User: The target is the PTS EIIA type-2 domain-containing protein from Desulfobulbaceae bacterium A2.

Target sequence: MTLHIAPEQILLDLKAGTREEVLYELAAAAQSRCPALSRELVAEQLLERELQESTGHGNGVAIPHTTLDQLGETVLLFGRNLRGVNFYAADKRPVQLFVAILVPQNAGATYLRTLARVSRLLQQPALRDRLMQAATVEEVQEVFALAE

Starting minibinder: SSAFEEVKAKLINFLRLVRIFFSELFRLIKNGSSDVTKEDIEEVLEVLKDSFNEVIEAVRKFLKQ

Folding the sequences together gives this model.
Amino acid sequence: MTLHIAPEQILLDLKAGTREEVLYELAAAAQSRCPALSRELVAEQLLERELQESTGHGNGVAIPHTTLDQLGETVLLFGRNLRGVNFYAADKRPVQLFVAILVPQNAGATYLRTLARVSRLLQQPALRDRLMQAATVEEVQEVFALAE
Amino acid sequence: SSAFEEVKAKLINFLRLVRIFFSELFRLIKNGSSDVTKEDIEEVLEVLKDSFNEVIEAVRKFLKQ
């Protein structure tokens, strides 16, 4: 299965300085993809899940994730902040790479499957390096296409 | 030491991944979901194996000091 990510779901230069601001920028991208979504509700759901247990997995990556009632399909969002944001990662290092996963309530195994595939992508140092160095949306899309 | 802190960080990350994936798997079982495949489980196990290998490498590095 190829992880599909459209250009409007890719934020090469997050402006955010805090965890909450990152989640709001990602929520805005989700609303651009699915205009019926409330940006505030998406950000709230992502933050609520994040507060239960940080999704900052170390090595500068985080995978914010939640279910949303309003979705008809799974939505992936990519964000990069080269300066790094405190996401309370286990290694206490700033997070520079974010892949958010928004899943419909009745997705079945799709949630597990998507989490596993995104995790495997971000565990590969060469792919993280390519995401850090990407100059274009197309370069990010190429990395996601390799996640098979 | 810095090496010991790395061991702690890798272990914490591994345990978080275990919790995330097992929590989702148990939710699917409780809800009677039948669309989990053997391939899905194998992918999860590969993610956990790679994370655990990072713990092992951090421990080996710590022990060489």
């Amino acid at each position: 299965m190829t992880l599909h990510i459209a250009p409007e779901q890719i934020l090469l230069d997050l402006k955010a300085g805090t965890r909450e601001e990152v989640l709001y920028e990602l929520a805005a991208a989700a609303q651009s993809r699915c205009p019926a979504l409330s940006r505030e509700l998406v950000a709230e759901q992502l933050l609520e899940r994040e507060l239960q247990e940080s999704t900052g997995h170390g090595n500068g990556v985080a995978i914010p994730h939640t279910t949303l009632d309003q979705l008809g399909e799974t939505v992936l969002l990519f964000g990069r902040n080269l300066r790094g944001v405190n996401f309370y990662a286990a290694d206490k290092r700033p997070v520079q790479l974010f892949v958010a996963i928004l899943v419909p309530q009745n997705a079945g195994a799709t949630y597990l499957r998507t989490l596993a595939r995104v995790s495997r992508l971000l565990q590969q140092p060469a792919l993280r390096d390519r995401l850090m160095q990407a100059a274009t949306v197309e370069e990010v899309q190429e990395v996601f296409a390799l996640a098979e | 030491s810095s090496a010991f802190e790395e061991v702690k960080a890798k272990l914490i990350n591994f345990l978080r991944l275990v919790r995330i994936f097992f929590s989702e798997l148990f939710r699917l079982i409780k809800n009677g979901s039948s669309d989990v495949t053997k391939e899905d489980i194998e992918e999860v196990l590969e993610v956990l194996k790679d994370s655990f290998n990072e713990v092992i490498e951090a421990v080996r590095k710590f022990l060489k000091q």

Advisor: All structures and binding effects here are computed predictions, not experimental measurements.

User: Does binding survive the binder swaps R16→F + D35→I intact?

Advisor: No, predicted binding weakens sharply, so the start remains the working design. Position 16 trades target E53 for S54 through H57 and A90. In the binder's loop, I35 loses aspartate's hydrogen bonds to target A109 and R113. Either swap could be responsible.

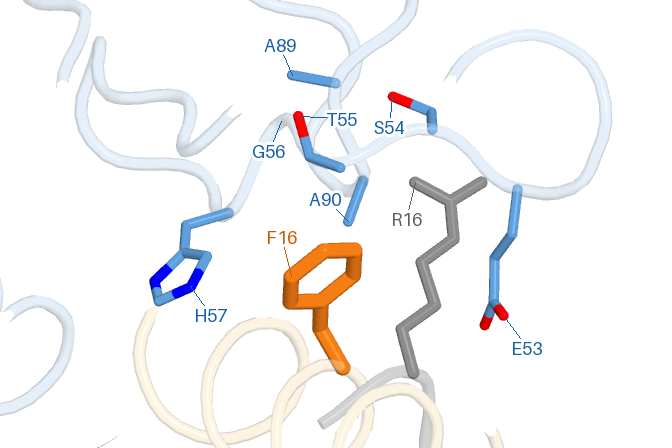
R16→F near target E53 through H57 and A90, with the old side chain gray, the new orange and target residues blue. Only one of the repeated predictions is pictured each time, with dashes for its possible hydrogen bonds; some don't hold up in repeat predictions, and the text doesn't count them.

User: Should R19→Y + V44→I be considered a gain-of-binding variant?

Advisor: No, it is predicted to lose binding. Tyrosine gives up the salt bridge to target E53 and finds no lasting partner, a plausible cost. I44 touches target L112 as valine does.

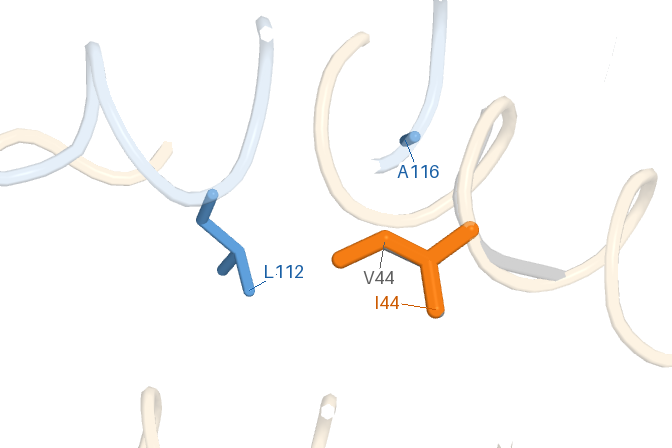
V44→I beside target L112 and A116.

User: Assess whether I12→K + E24→W damages binding.

Advisor: It does; modelled binding suffers badly. In the working design, I12 rests on target A90, and E24 on target Y111 and L112. The variant cannot be placed reliably, so its contacts offer no explanation.

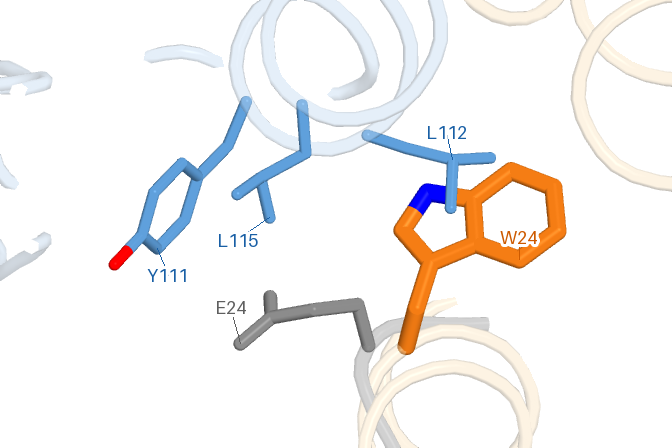
E24→W overlaid on the earlier pose, near target Y111, L112 and L115.

User: True or false: R16→V + S23→R changes binding very little.

Advisor: False; predicted binding improves, and both swaps enter the working design. Position 16 shifts from target E53 to H57, whose ring may suit a compact hydrophobic neighbor, and binder E6 gains a salt bridge to target R93. R23 replaces an unengaged serine but approaches the like charge of target R49, so its contribution is unclear.

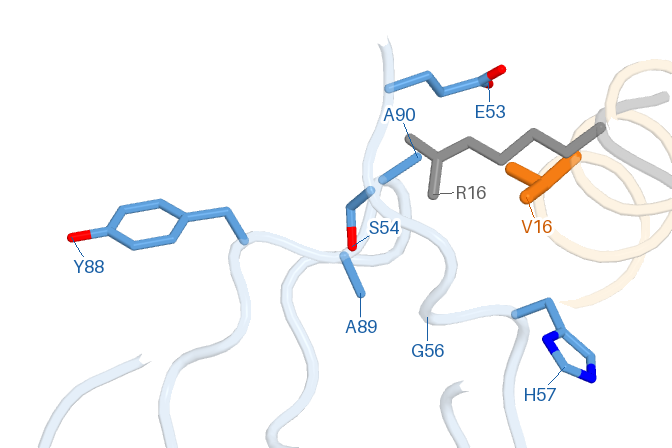
R16→V near target E53, H57 and A90.

User: After A9→H + V47→L, does binding go down?

Advisor: Yes, it is predicted to fall steeply. H9 turns a glancing contact with target R93 into a hydrogen bond, but binder E6 loses its bridge there. L47 keeps target S119 and R120 while losing A116 and Q123, perhaps because leucine fits this helix less well.

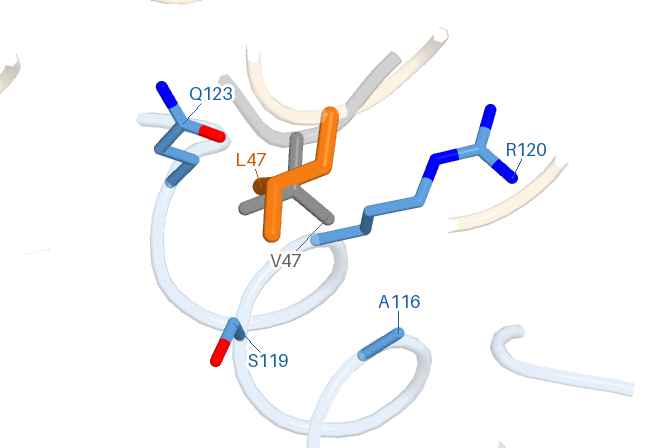
V47→L beside target A116, S119, R120 and Q123.

User: Which direction does binding move with N13→L + L28→V?

Advisor: Far downward, in the prediction. L13 still touches target H57 but cannot make asparagine's hydrogen bonds to target D91 and the G58 backbone. The shorter V28 keeps target G108 but no longer reaches L112.

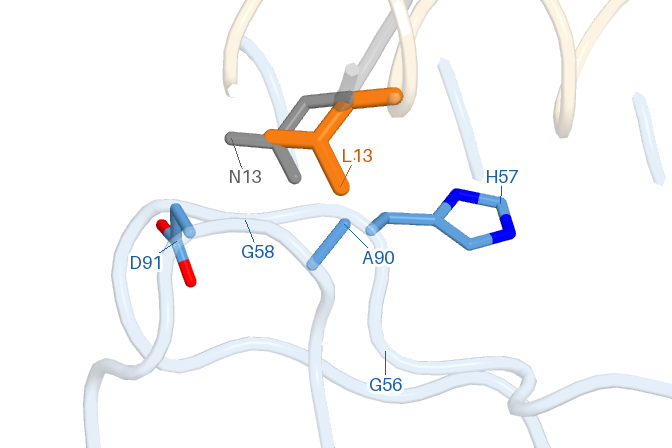
N13→L near target H57, G58, A90 and D91.

User: Does binding survive E6→Q + R27→L intact?

Advisor: No, computed binding weakens. Neutral Q6 loses the salt bridge to target R93, while L27 gives up only a faint touch on target Y111. The lost charge pair seems the likelier cause.

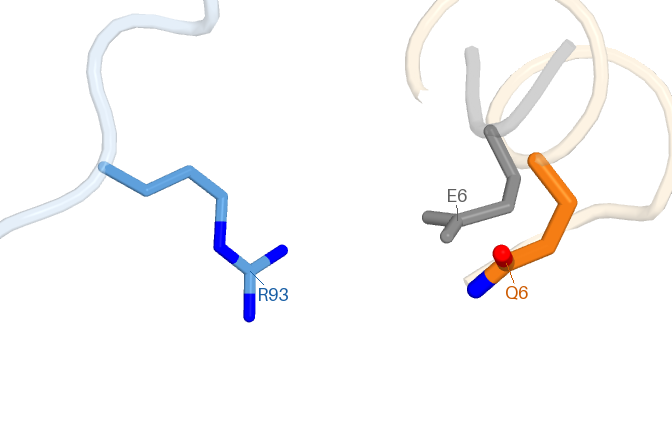
E6→Q near target R93.

User: Is R19→E + E54→D a gain-of-binding variant?

Advisor: No, it loses predicted binding. E19 puts a negative charge beside target E53, where arginine forms a salt bridge. The shorter binder D54 also drops a hydrogen bond to target N59.

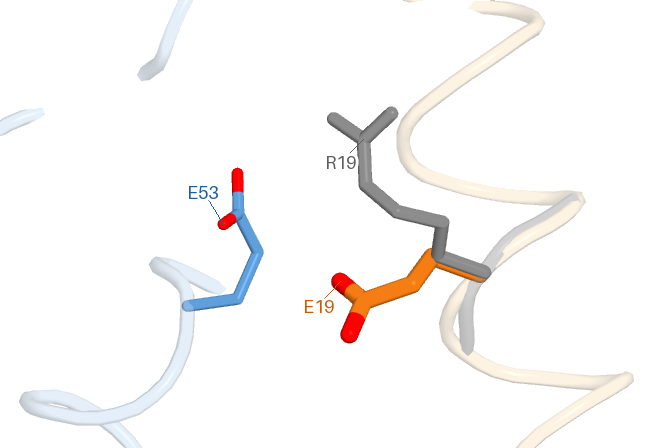
R19→E beside target E53.

User: Assess whether D40→W + D50→L damages binding.

Advisor: It does; expected binding suffers greatly. W40 lies against target L112 and R113 but forfeits the R113 salt bridge, while L50 makes fuller contact with target Q123. Binder N13 also loses its bond to target D91, suggesting that the added bulk disturbs distant contacts.

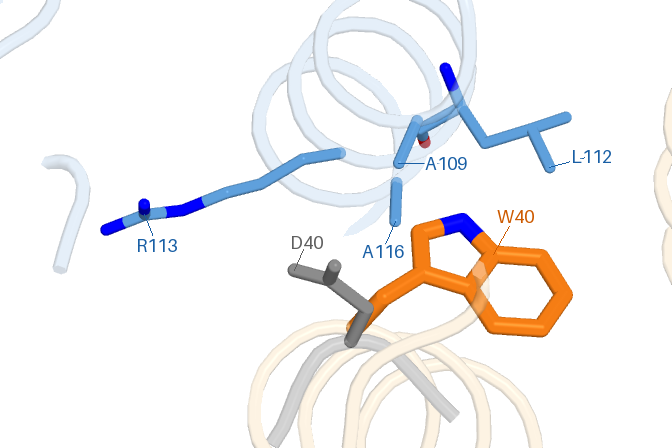
D40→W near target A109, L112, R113 and A116.

User: True or false: A9→G + V44→I changes binding very little.

Advisor: False; modelled binding deteriorates. Position 9 still only grazes the target, and I44 retains target L112, so these contacts explain little. Glycine may loosen the binder's first helix, though isoleucine could also be costly.

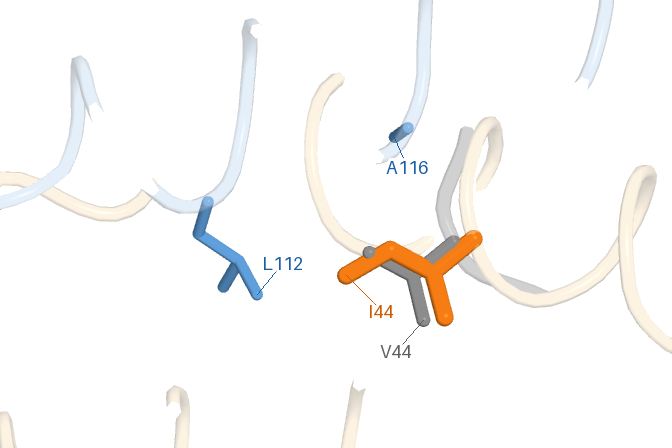
V44→I next to target L112 and A116.

User: With F21→Y + D35→Y, does binding go down?

Advisor: Yes, the predicted drop is large. Y21 keeps phenylalanine's contacts with target L115, A116 and S119 and adds hydrogen bonds, while Y35 retains a bond to the target A109 backbone but loses packing there. Elsewhere, links to target D91 and R93 disappear, so the larger side chains may shift the binder.

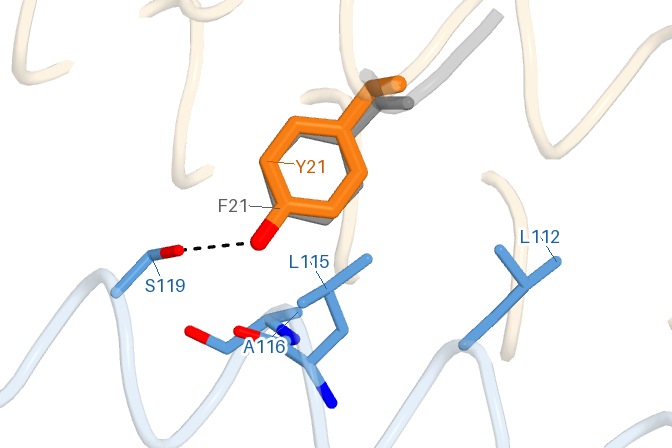
F21→Y among target L112, L115, A116 and S119.

User: Which direction does binding move with A9→H + L28→Y?

Advisor: Downward, as modelled. H9 again adds a hydrogen bond to target R93, but Y28 exchanges target L112 for A109. Losing the hydrophobic contact between the two leucines may outweigh that bond.

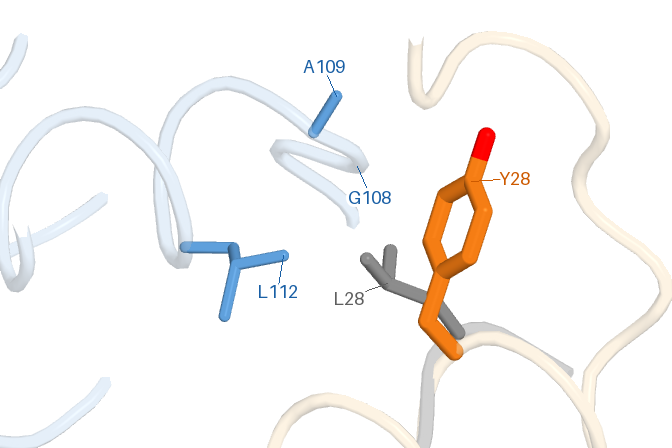
L28→Y beside target G108, A109 and L112.

User: Does binding survive E24→A + D50→N intact?

Advisor: Yes, and it is predicted to improve, so both swaps join the working design. A24 loses target L115 but keeps Y111, removing a charge from a largely hydrophobic patch. N50 forms a hydrogen bond to target Q123, which aspartate only brushes. Either change could supply the gain.

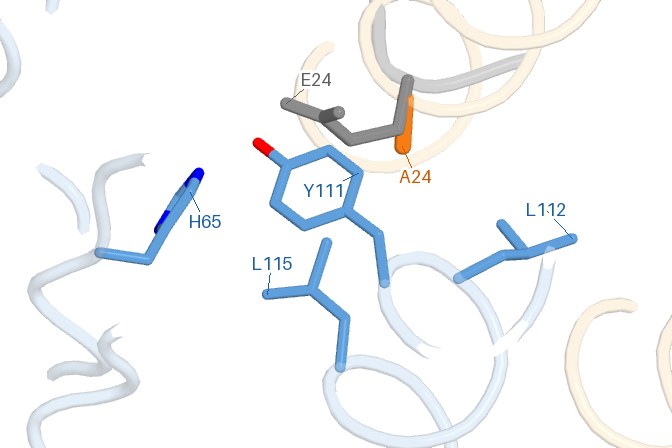
E24→A near target H65, Y111, L112 and L115.

User: Should A24→V + L28→W count as a gain-of-binding variant?

Advisor: No, predicted binding falls heavily, and no reliable bound arrangement emerges. In the working design, A24 meets target Y111, and L28 meets target G108 and L112. Crowding by the larger replacements is possible but uncertain.

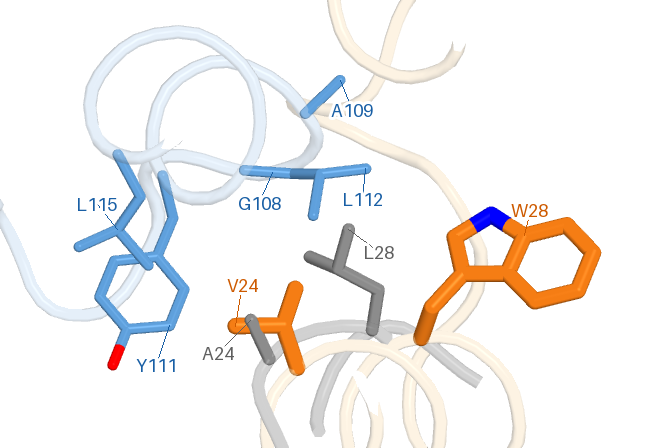
A24→V + L28→W overlaid on the earlier pose, near target G108, Y111 and L112.

User: Assess whether L28→A + E43→D damages binding.

Advisor: It does; computed binding suffers. A28 is too short to reach target L112. D43 loses target A116 but keeps the R117 salt bridge and adds one to R120, making the trimmed leucine the likelier cause.

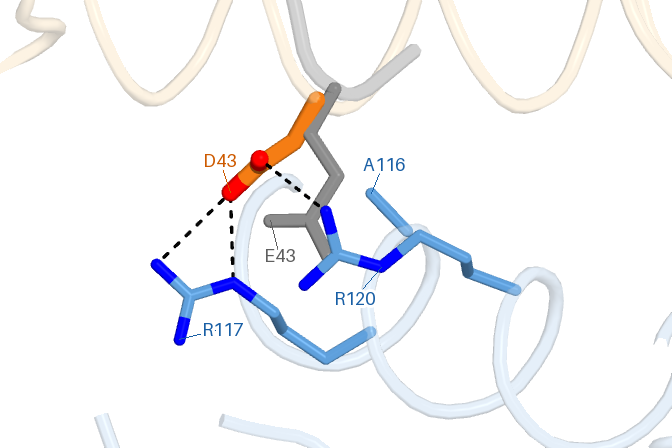
E43→D beside target A116, R117 and R120.

User: True or false: F21→H + E43→D changes binding very little.

Advisor: True; predicted binding stays about level, and neither swap is kept. Like phenylalanine, H21 sets a ring against target L115 and A116, and it adds a hydrogen bond to S119. D43 again pairs with target R117 and R120. Both swaps may be tolerated, or their effects may cancel.

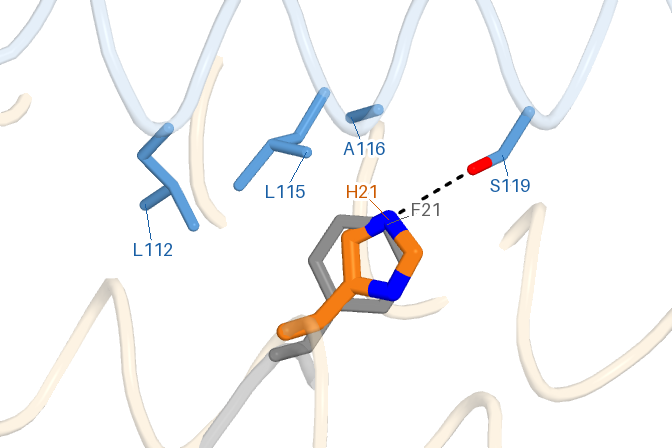
F21→H among target L112, L115, A116 and S119.

User: Which design comes out best overall?

Advisor: The one carrying R16→V + S23→R + E24→A + D50→N, with a confidently modelled interface and far better predicted binding than the start.

Final sequence: SSAFEEVKAKLINFLVLVRIFFRALFRLIKNGSSDVTKEDIEEVLEVLKNSFNEVIEAVRKFLKQ

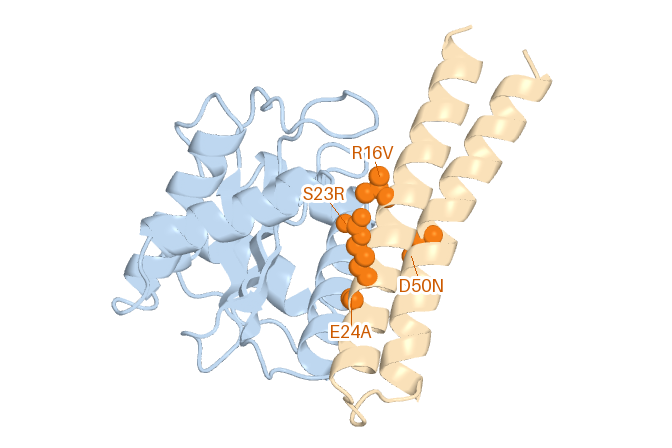
The final complex, with the target pale blue, the binder pale orange and changed side chains as orange spheres.

User: What does this target want from a binder?

Advisor: The predictions favor modestly sized hydrophobic side chains: binder V16 on target H57, A24 on Y111, L28 and V44 on L112, and V47 near A116. Binder position 21 appears to suit phenylalanine or histidine against target L115 and A116.

Around these, they favor complementary charges: binder E6 with target R93, R19 with E53, D40 with R113, and an acid at 43 with R117. Binder asparagines supply hydrogen bonds, N13 to target G58 and D91, and N50 to target Q123.

Because the swaps come in pairs, these preferences are inferences. The predictions argue against breaking those charge pairs, replacing binder L28, or putting bulky residues at binder positions 24, 35 and 40. A new hydrogen bond or packing contact may not pay off if established ones are lost.